Student: The target is a UrcA family protein from Burkholderiales: MEAVSVQYMKIKSGLVWAGLWWALVPHANAVIGPYPTIRVKELPDPLRSVWVELKPEMTPMSHCAVAFDSHTDGEKMLIRCSIHIKMSAEGERRAMRYCEEKRAEKNIKAPCRLVQE

The starting binder is this nanobody: QVQLQESGGGLVQAGGSLRLSCAASGSISKSDDMGWYRQAPGKEREFVAAINFVDQAKYADSVKGRFTISRDNAKNTVYLQMNSLKPEDTAVYYCAVGSGFRLRGAYWGQGTQVTVSS

In silico complex, binder last:
Amino acid sequence: MEAVSVQYMKIKSGLVWAGLWWALVPHANAVIGPYPTIRVKELPDPLRSVWVELKPEMTPMSHCAVAFDSHTDGEKMLIRCSIHIKMSAEGERRAMRYCEEKRAEKNIKAPCRLVQE
Amino acid sequence: QVQLQESGGGLVQAGGSLRLSCAASGSISKSDDMGWYRQAPGKEREFVAAINFVDQAKYADSVKGRFTISRDNAKNTVYLQMNSLKPEDTAVYYCAVGSGFRLRGAYWGQGTQVTVSS
Repeated sequence: MEAVSVQYMKIKSGLVWAGLWWALVPHANAVIGPYPTIRVKELPDPLRSVWVELKPEMTPMSHCAVAFDSHTDGEKMLIRCSIHIKMSAEGERRAMRYCEEKRAEKNIKAPCRLVQE
Repeated sequence: QVQLQESGGGLVQAGGSLRLSCAASGSISKSDDMGWYRQAPGKEREFVAAINFVDQAKYADSVKGRFTISRDNAKNTVYLQMNSLKPEDTAVYYCAVGSGFRLRGAYWGQGTQVTVSS
């Protein structure tokens, strides 16, 4: 949503910069924890199958994030995982970042959530 | 009831590139996974690459860094970009649609010949 203050006037001795400051604040996706979660058993069947297939390649520091707008349409689902991470908190942050980047690309409306067993 | 049509094979010199395509039709699901196997004369069919419905890819070690798999879900088509081709890549390449990176329960195409001359 574009949020621009409606009271911008060109003023000769400018407080204009004050109005422009907050109008120029970039939108940021919140990829900083704590993160929302979802249980493996709550995943759509196709996503749960992907998670099960990836699980043997993960370590305790690996994390996966998912987003989906459908339980049946694979076009409206995604999962992204962090692997080879030495700290669990970094693994969570990367999984969420990868997921949110892909979610934007696929135009999925539901937010990414970390998968918990 | 899935039909697969491969295209893009041919003769190429070592170091060259080819792009294979495989269009799927019939009772294909947007949750299906797609990939490529190959078979050289006198050898067993071997895995090359697969891409799942969430765009994660796996590659055989022998092709990592040289081959790239991708898919276009709107066209139900999977692609294999093959760069830095070697004579050892000579084979019939088969498209498959199935489940998981192993493409379980796969429907198979008829294959397309790739020949890499030295």

Tutor: Every structure and binding outcome here is computed rather than measured.

Student: Numbering sequentially along each chain, is predicted binding lower or higher after the binder change F101D?

Tutor: Lower, by prediction. F101 in CDR3 rests against the target's helical E53 and hydrogen-bonds to it through the backbone. With aspartate, no reliable pose emerges. Losing the ring and placing one acid beside another could both contribute, so the starting design remains the baseline.

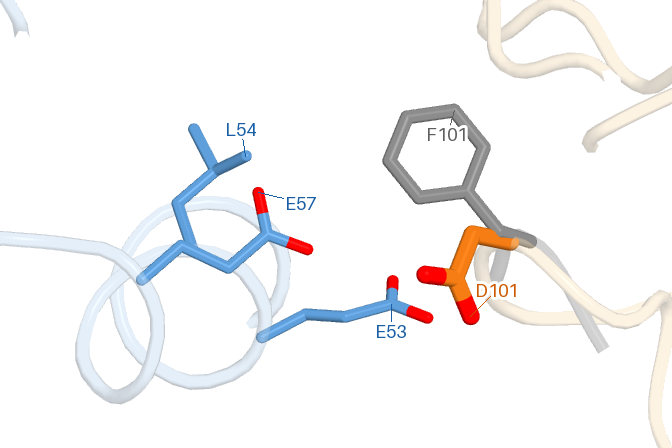
F101D laid onto the earlier pose near target E53, L54 and E57, with the old side chain gray, the new one orange and target residues blue. Dashes in these pictures mark polar contacts in a single prediction; the text counts only contacts that most of the models share.

Student: Does K30H+F53R impair predicted binding?

Tutor: Yes, severely, and the modelled placement becomes uncertain. K30 in CDR1 lies against the target's E75, while F53 in CDR2 covers target P46, L47, V50, G74 and M77. Arginine seems ill suited to that greasy patch, but this step cannot separate the two changes.

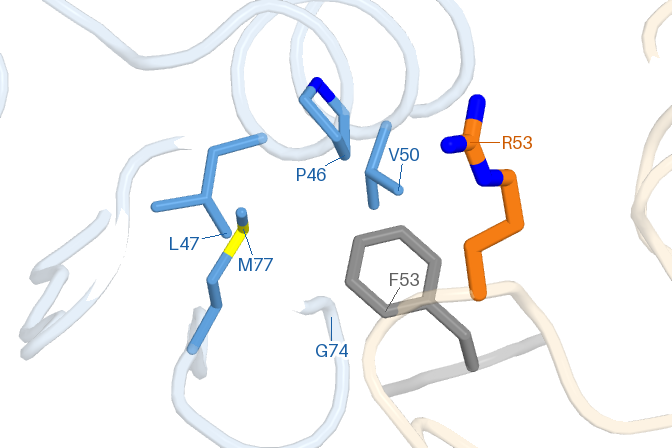
F53R with target P46, L47, V50, G74 and M77.

Student: Is binding gained or reduced with F101M?

Tutor: Reduced, the prediction says, with no dependable pose. Methionine is hydrophobic and uncharged, but its flexible chain may be a poor substitute for a flat ring against the target's E53.

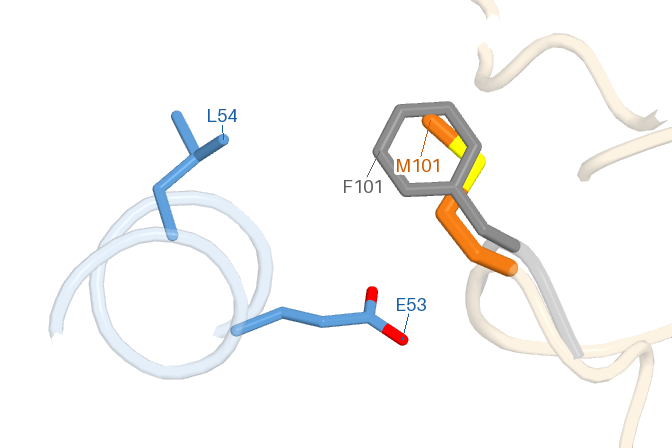
F101M with target E53 and L54.

Student: Is V54D favourable or unfavourable for binding?

Tutor: It is predicted to be strongly unfavourable. V54 in CDR2 nestles against target V50, L78 and I79, and its backbone hydrogen-bonds to R80 on the target's strand. The variant cannot be placed convincingly, probably because burying a charge among those hydrophobic residues is costly.

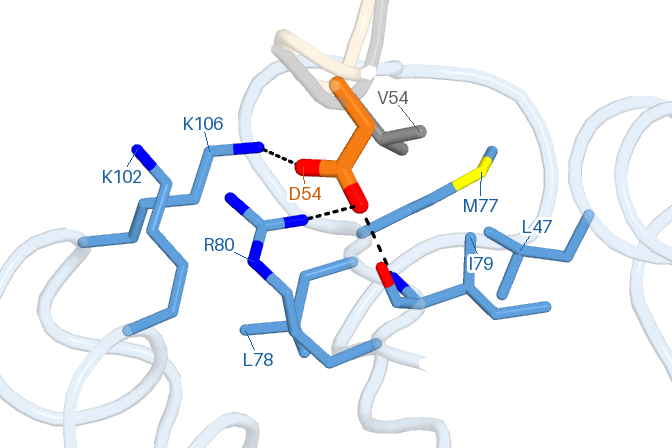
V54D with target residues including L78, I79 and R80.

Student: Would the G100I variant outcompete the baseline?

Tutor: No, it is expected to lose badly, and its pose is uncertain. G100 in CDR3 only grazes the target's E53, which explains little. The loop may need glycine's flexibility or lack room for a branched side chain.

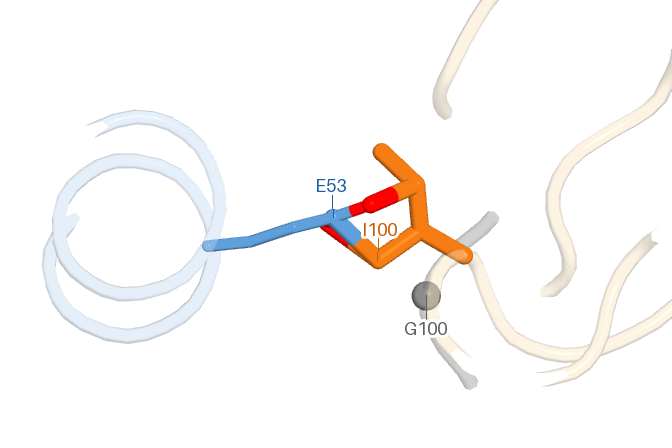
G100I with target E53.

Student: Is binding lower or higher after V54Y?

Tutor: Predicted binding is much lower, with no trustworthy pose. Tyrosine avoids aspartate's charge, but it is probably too bulky for the space valine fills between the target's helix and strand.

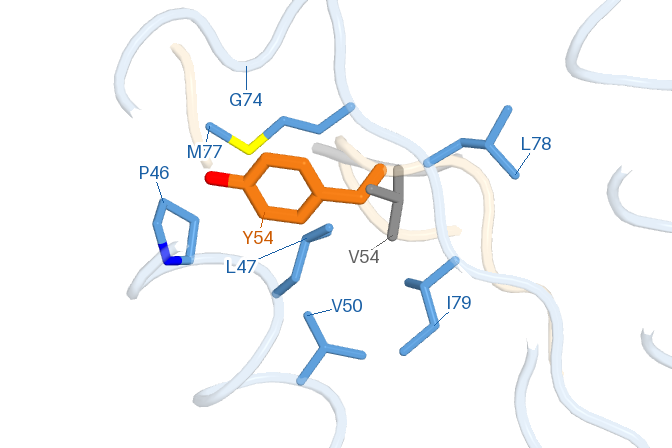
V54Y with target residues including V50, L78 and I79.

Student: Does F53W impair binding?

Tutor: Yes, the computed loss is large, and the binder finds no clear placement. Tryptophan is still aromatic, so I suspect its larger double ring fits poorly where phenylalanine meets target P46, V50 and M77.

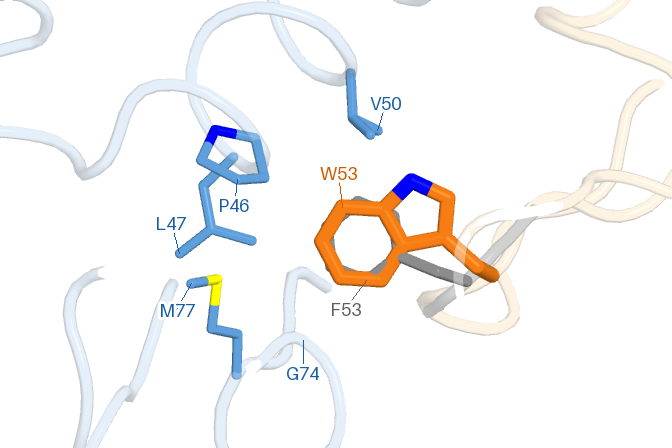
F53W with target P46, L47, V50, G74 and M77.

Student: Is binding gained or reduced with Q56I?

Tutor: Gained, and by a wide predicted margin. Glutamine at this CDR2 position only brushes target V50, L54, I79 and R80, whereas isoleucine settles against L54. The binder's F101 now reaches L54 too. Binder F53 loses target L47, and the framework's N73 loses its hydrogen bond to target E75, but covering the leucine apparently outweighs both. This becomes the baseline.

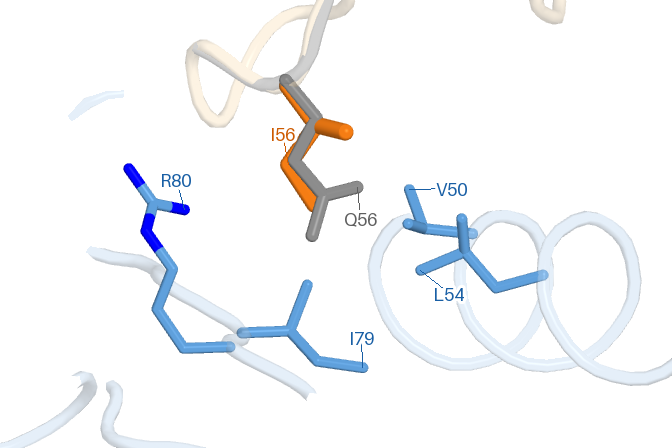
Q56I with target V50, L54, I79 and R80.

Student: Is V54W favourable or unfavourable?

Tutor: Very unfavourable, as modelled. Tryptophan keeps valine's contacts, adds target P46, L47, G74 and M77, and hydrogen-bonds to the backbone of the last two. Other contacts form nearby, but binder S31 loses target P46, and binder F53 loses P46 and V50. The big ring seems to crowd its neighbours off their patch, so touching more of the target need not help.

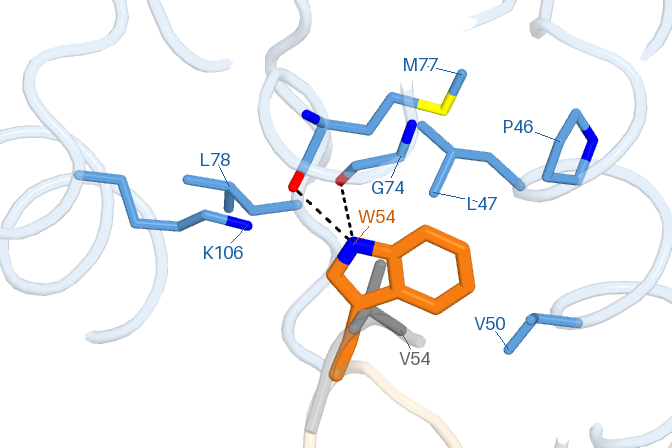
V54W with target residues including P46, V50, G74 and M77.

Student: Would F53Y outcompete the baseline?

Tutor: No, it is predicted to fall far behind, without a reliable pose. Tyrosine adds only a hydroxyl, which may find neither room nor a partner among target P46, V50, G74 and M77.

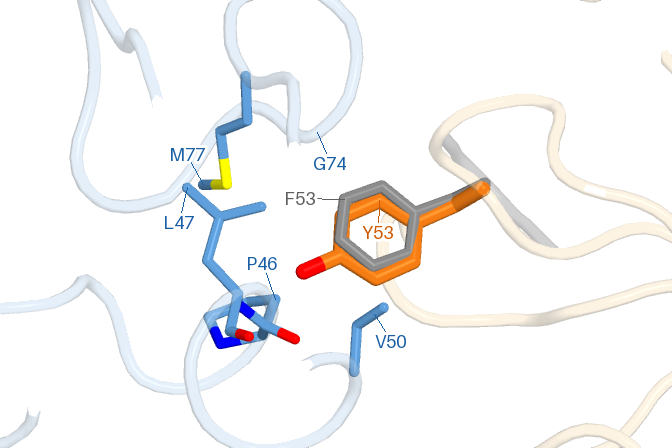
F53Y laid onto the earlier pose, with target P46, L47, V50, G74 and M77.

Student: Is binding lower or higher after F101N?

Tutor: Far lower in the prediction, and the placement is doubtful. In this baseline the ring lies against both E53 and L54 of the target. Small, polar asparagine presumably cannot cover that surface.

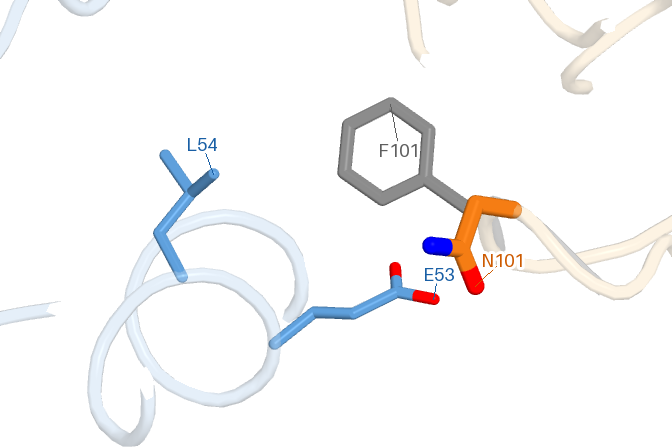
F101N laid onto the earlier pose, with target E53 and L54.

Student: Does K30R+F53I impair binding?

Tutor: Yes, it is expected to suffer heavily, and no convincing pose appears. Arginine keeps the positive charge near the target's E75, while isoleucine removes the ring from the hydrophobic patch. This step alone cannot apportion the loss.

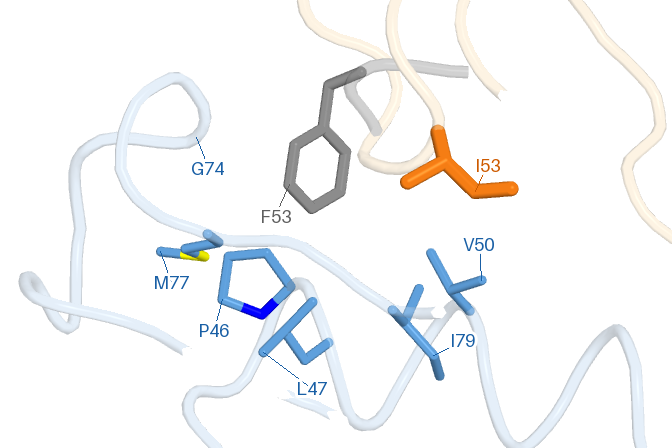
F53I with target P46, L47, V50, G74, M77 and I79.

Student: Is binding gained or reduced with F53I by itself?

Tutor: Sharply reduced, by prediction, again with an uncertain pose. F53I is therefore enough to cause such a loss, and the effect of K30R stays unknown. Since larger rings and a branched hydrophobic chain all fare badly, the patch seems to select for phenylalanine's shape.

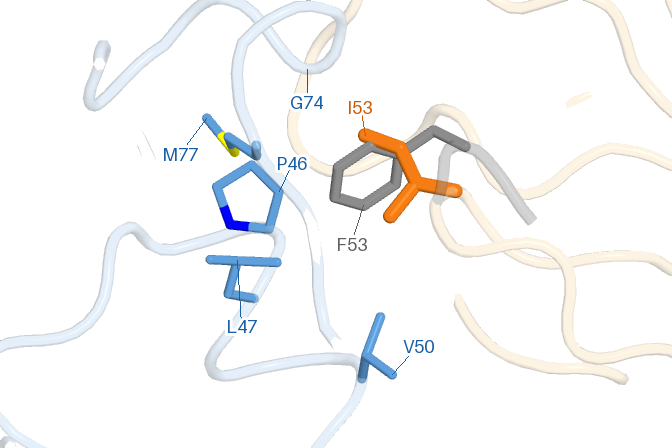
F53I with target P46, L47, V50, G74 and M77.

Student: Is K30S+S31N favourable or unfavourable?

Tutor: Favourable, as computed. In CDR1, lysine's contact with target E75 gives way to a serine that sits against target G74 and hydrogen-bonds to its backbone and to D73. N31 keeps the contact with target P46 and adds hydrogen bonds to the backbone of T72 and G74. Binder N73 also regains its bond to E75. Short polar side chains plausibly suit this target loop, though neither change can take sole credit. Both enter the baseline.

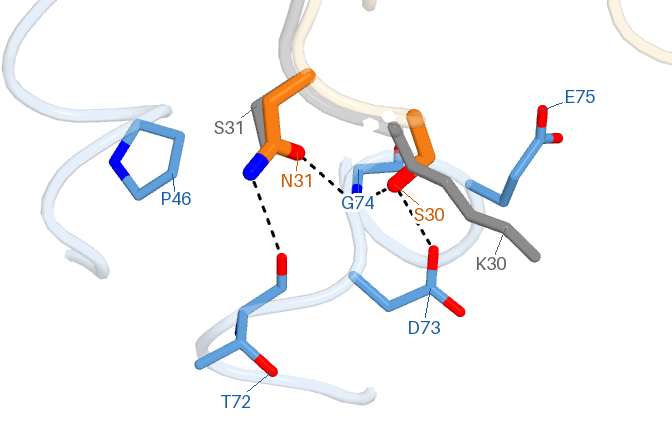
K30S+S31N with target P46, T72, D73, G74 and E75.

Student: Would N31I outcompete that baseline?

Tutor: Yes, the prediction suggests it would. Isoleucine gives up asparagine's hydrogen bonds to target T72 and G74 and keeps only the contact with P46. No new partner explains the gain. Perhaps a nonpolar chain suits the proline ring better, and those bonds barely repaid the cost of shedding water. I31 is carried forward.

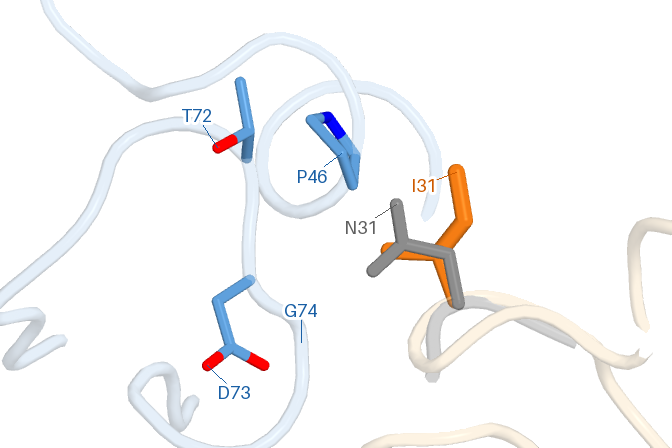
N31I with target P46, T72, D73 and G74.

Student: Is binding lower or higher after F101H?

Tutor: It is predicted to be lower. Histidine keeps both the packing and the backbone hydrogen bond with target E53, and even adds another bond to it, but loses L54. Covering that leucine seems to be worth more than the extra polar contact.

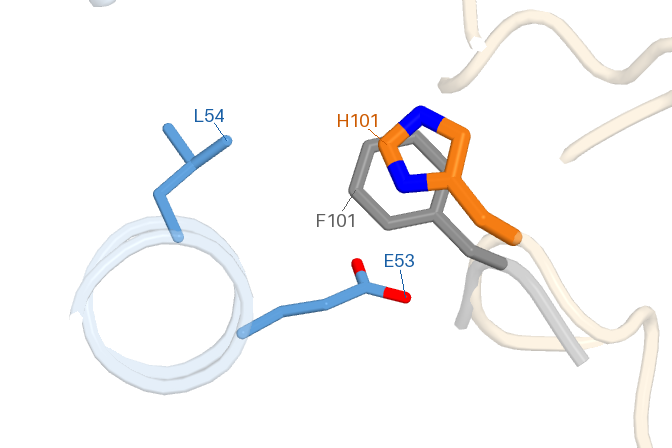
F101H with target E53 and L54.

Student: Does D55Q+F101L impair binding?

Tutor: Yes, greatly in the modelling, which yields no dependable pose. Neutral glutamine cannot keep the salt bridge from D55 in CDR2 to the target's K102, and leucine removes the ring beside target E53 and L54. Either or both could be responsible.

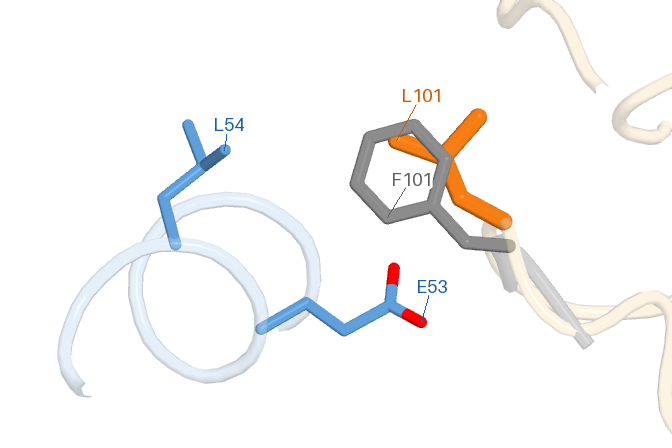
F101L laid onto the earlier pose, with target E53 and L54.

Student: Is binding gained or reduced with D55R?

Tutor: Predicted binding is greatly reduced. The salt bridge to target K102 disappears, and the binder adopts a different pose in which arginine pairs with target E53. Reversing the charge probably repels the lysine, and the new pairing does not compensate.

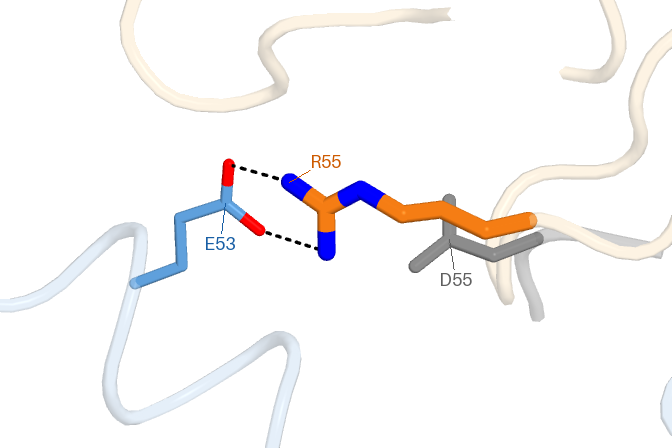
D55R with target E53, the old binder laid onto the new pose.

Student: Which design is best overall?

Tutor: The one carrying K30S+S31I+Q56I relative to the start. It has a confidently modelled interface and is predicted to bind far better than the starting design.

Its sequence is: QVQLQESGGGLVQAGGSLRLSCAASGSISSIDDMGWYRQAPGKEREFVAAINFVDIAKYADSVKGRFTISRDNAKNTVYLQMNSLKPEDTAVYYCAVGSGFRLRGAYWGQGTQVTVSS

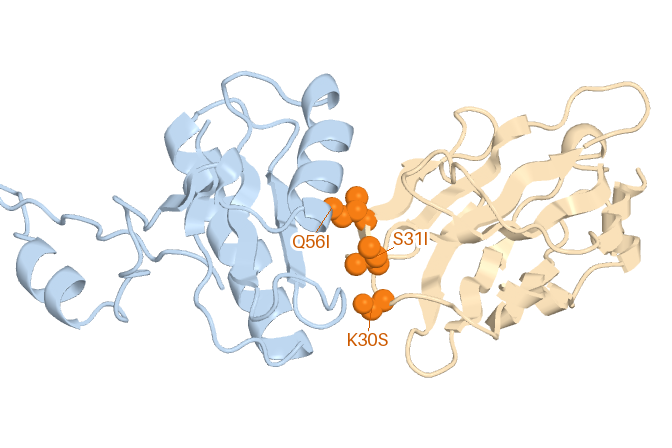
The final complex, with the target pale blue, the binder pale orange and side chains that differ from the start as orange spheres.

Student: What does this target want from a binder?

Tutor: The predictions favour closely fitted hydrophobic side chains at the centre. They prefer phenylalanine at binder position 53, over target P46, V50, G74 and M77, and compact valine at 54, against target V50, L78 and I79, with its backbone bonded to R80. They also favour I56 and F101 together covering the target's L54, and I31 on its P46.

Around that core, the favoured design has small, polar S30 bonding to target D73 and G74, although serine is never tested alone. An acidic D55 pairs with target K102. Binder K58 forms a salt bridge with target E57, and binder N73 bonds to E75, but neither is varied.

The predictions argue against charge or extra bulk at binder positions 53 and 54, against replacing either phenylalanine, against isoleucine in place of G100, and against a positive charge at 55. Here, fit to the hydrophobic surface appears to matter more than additional hydrogen bonds.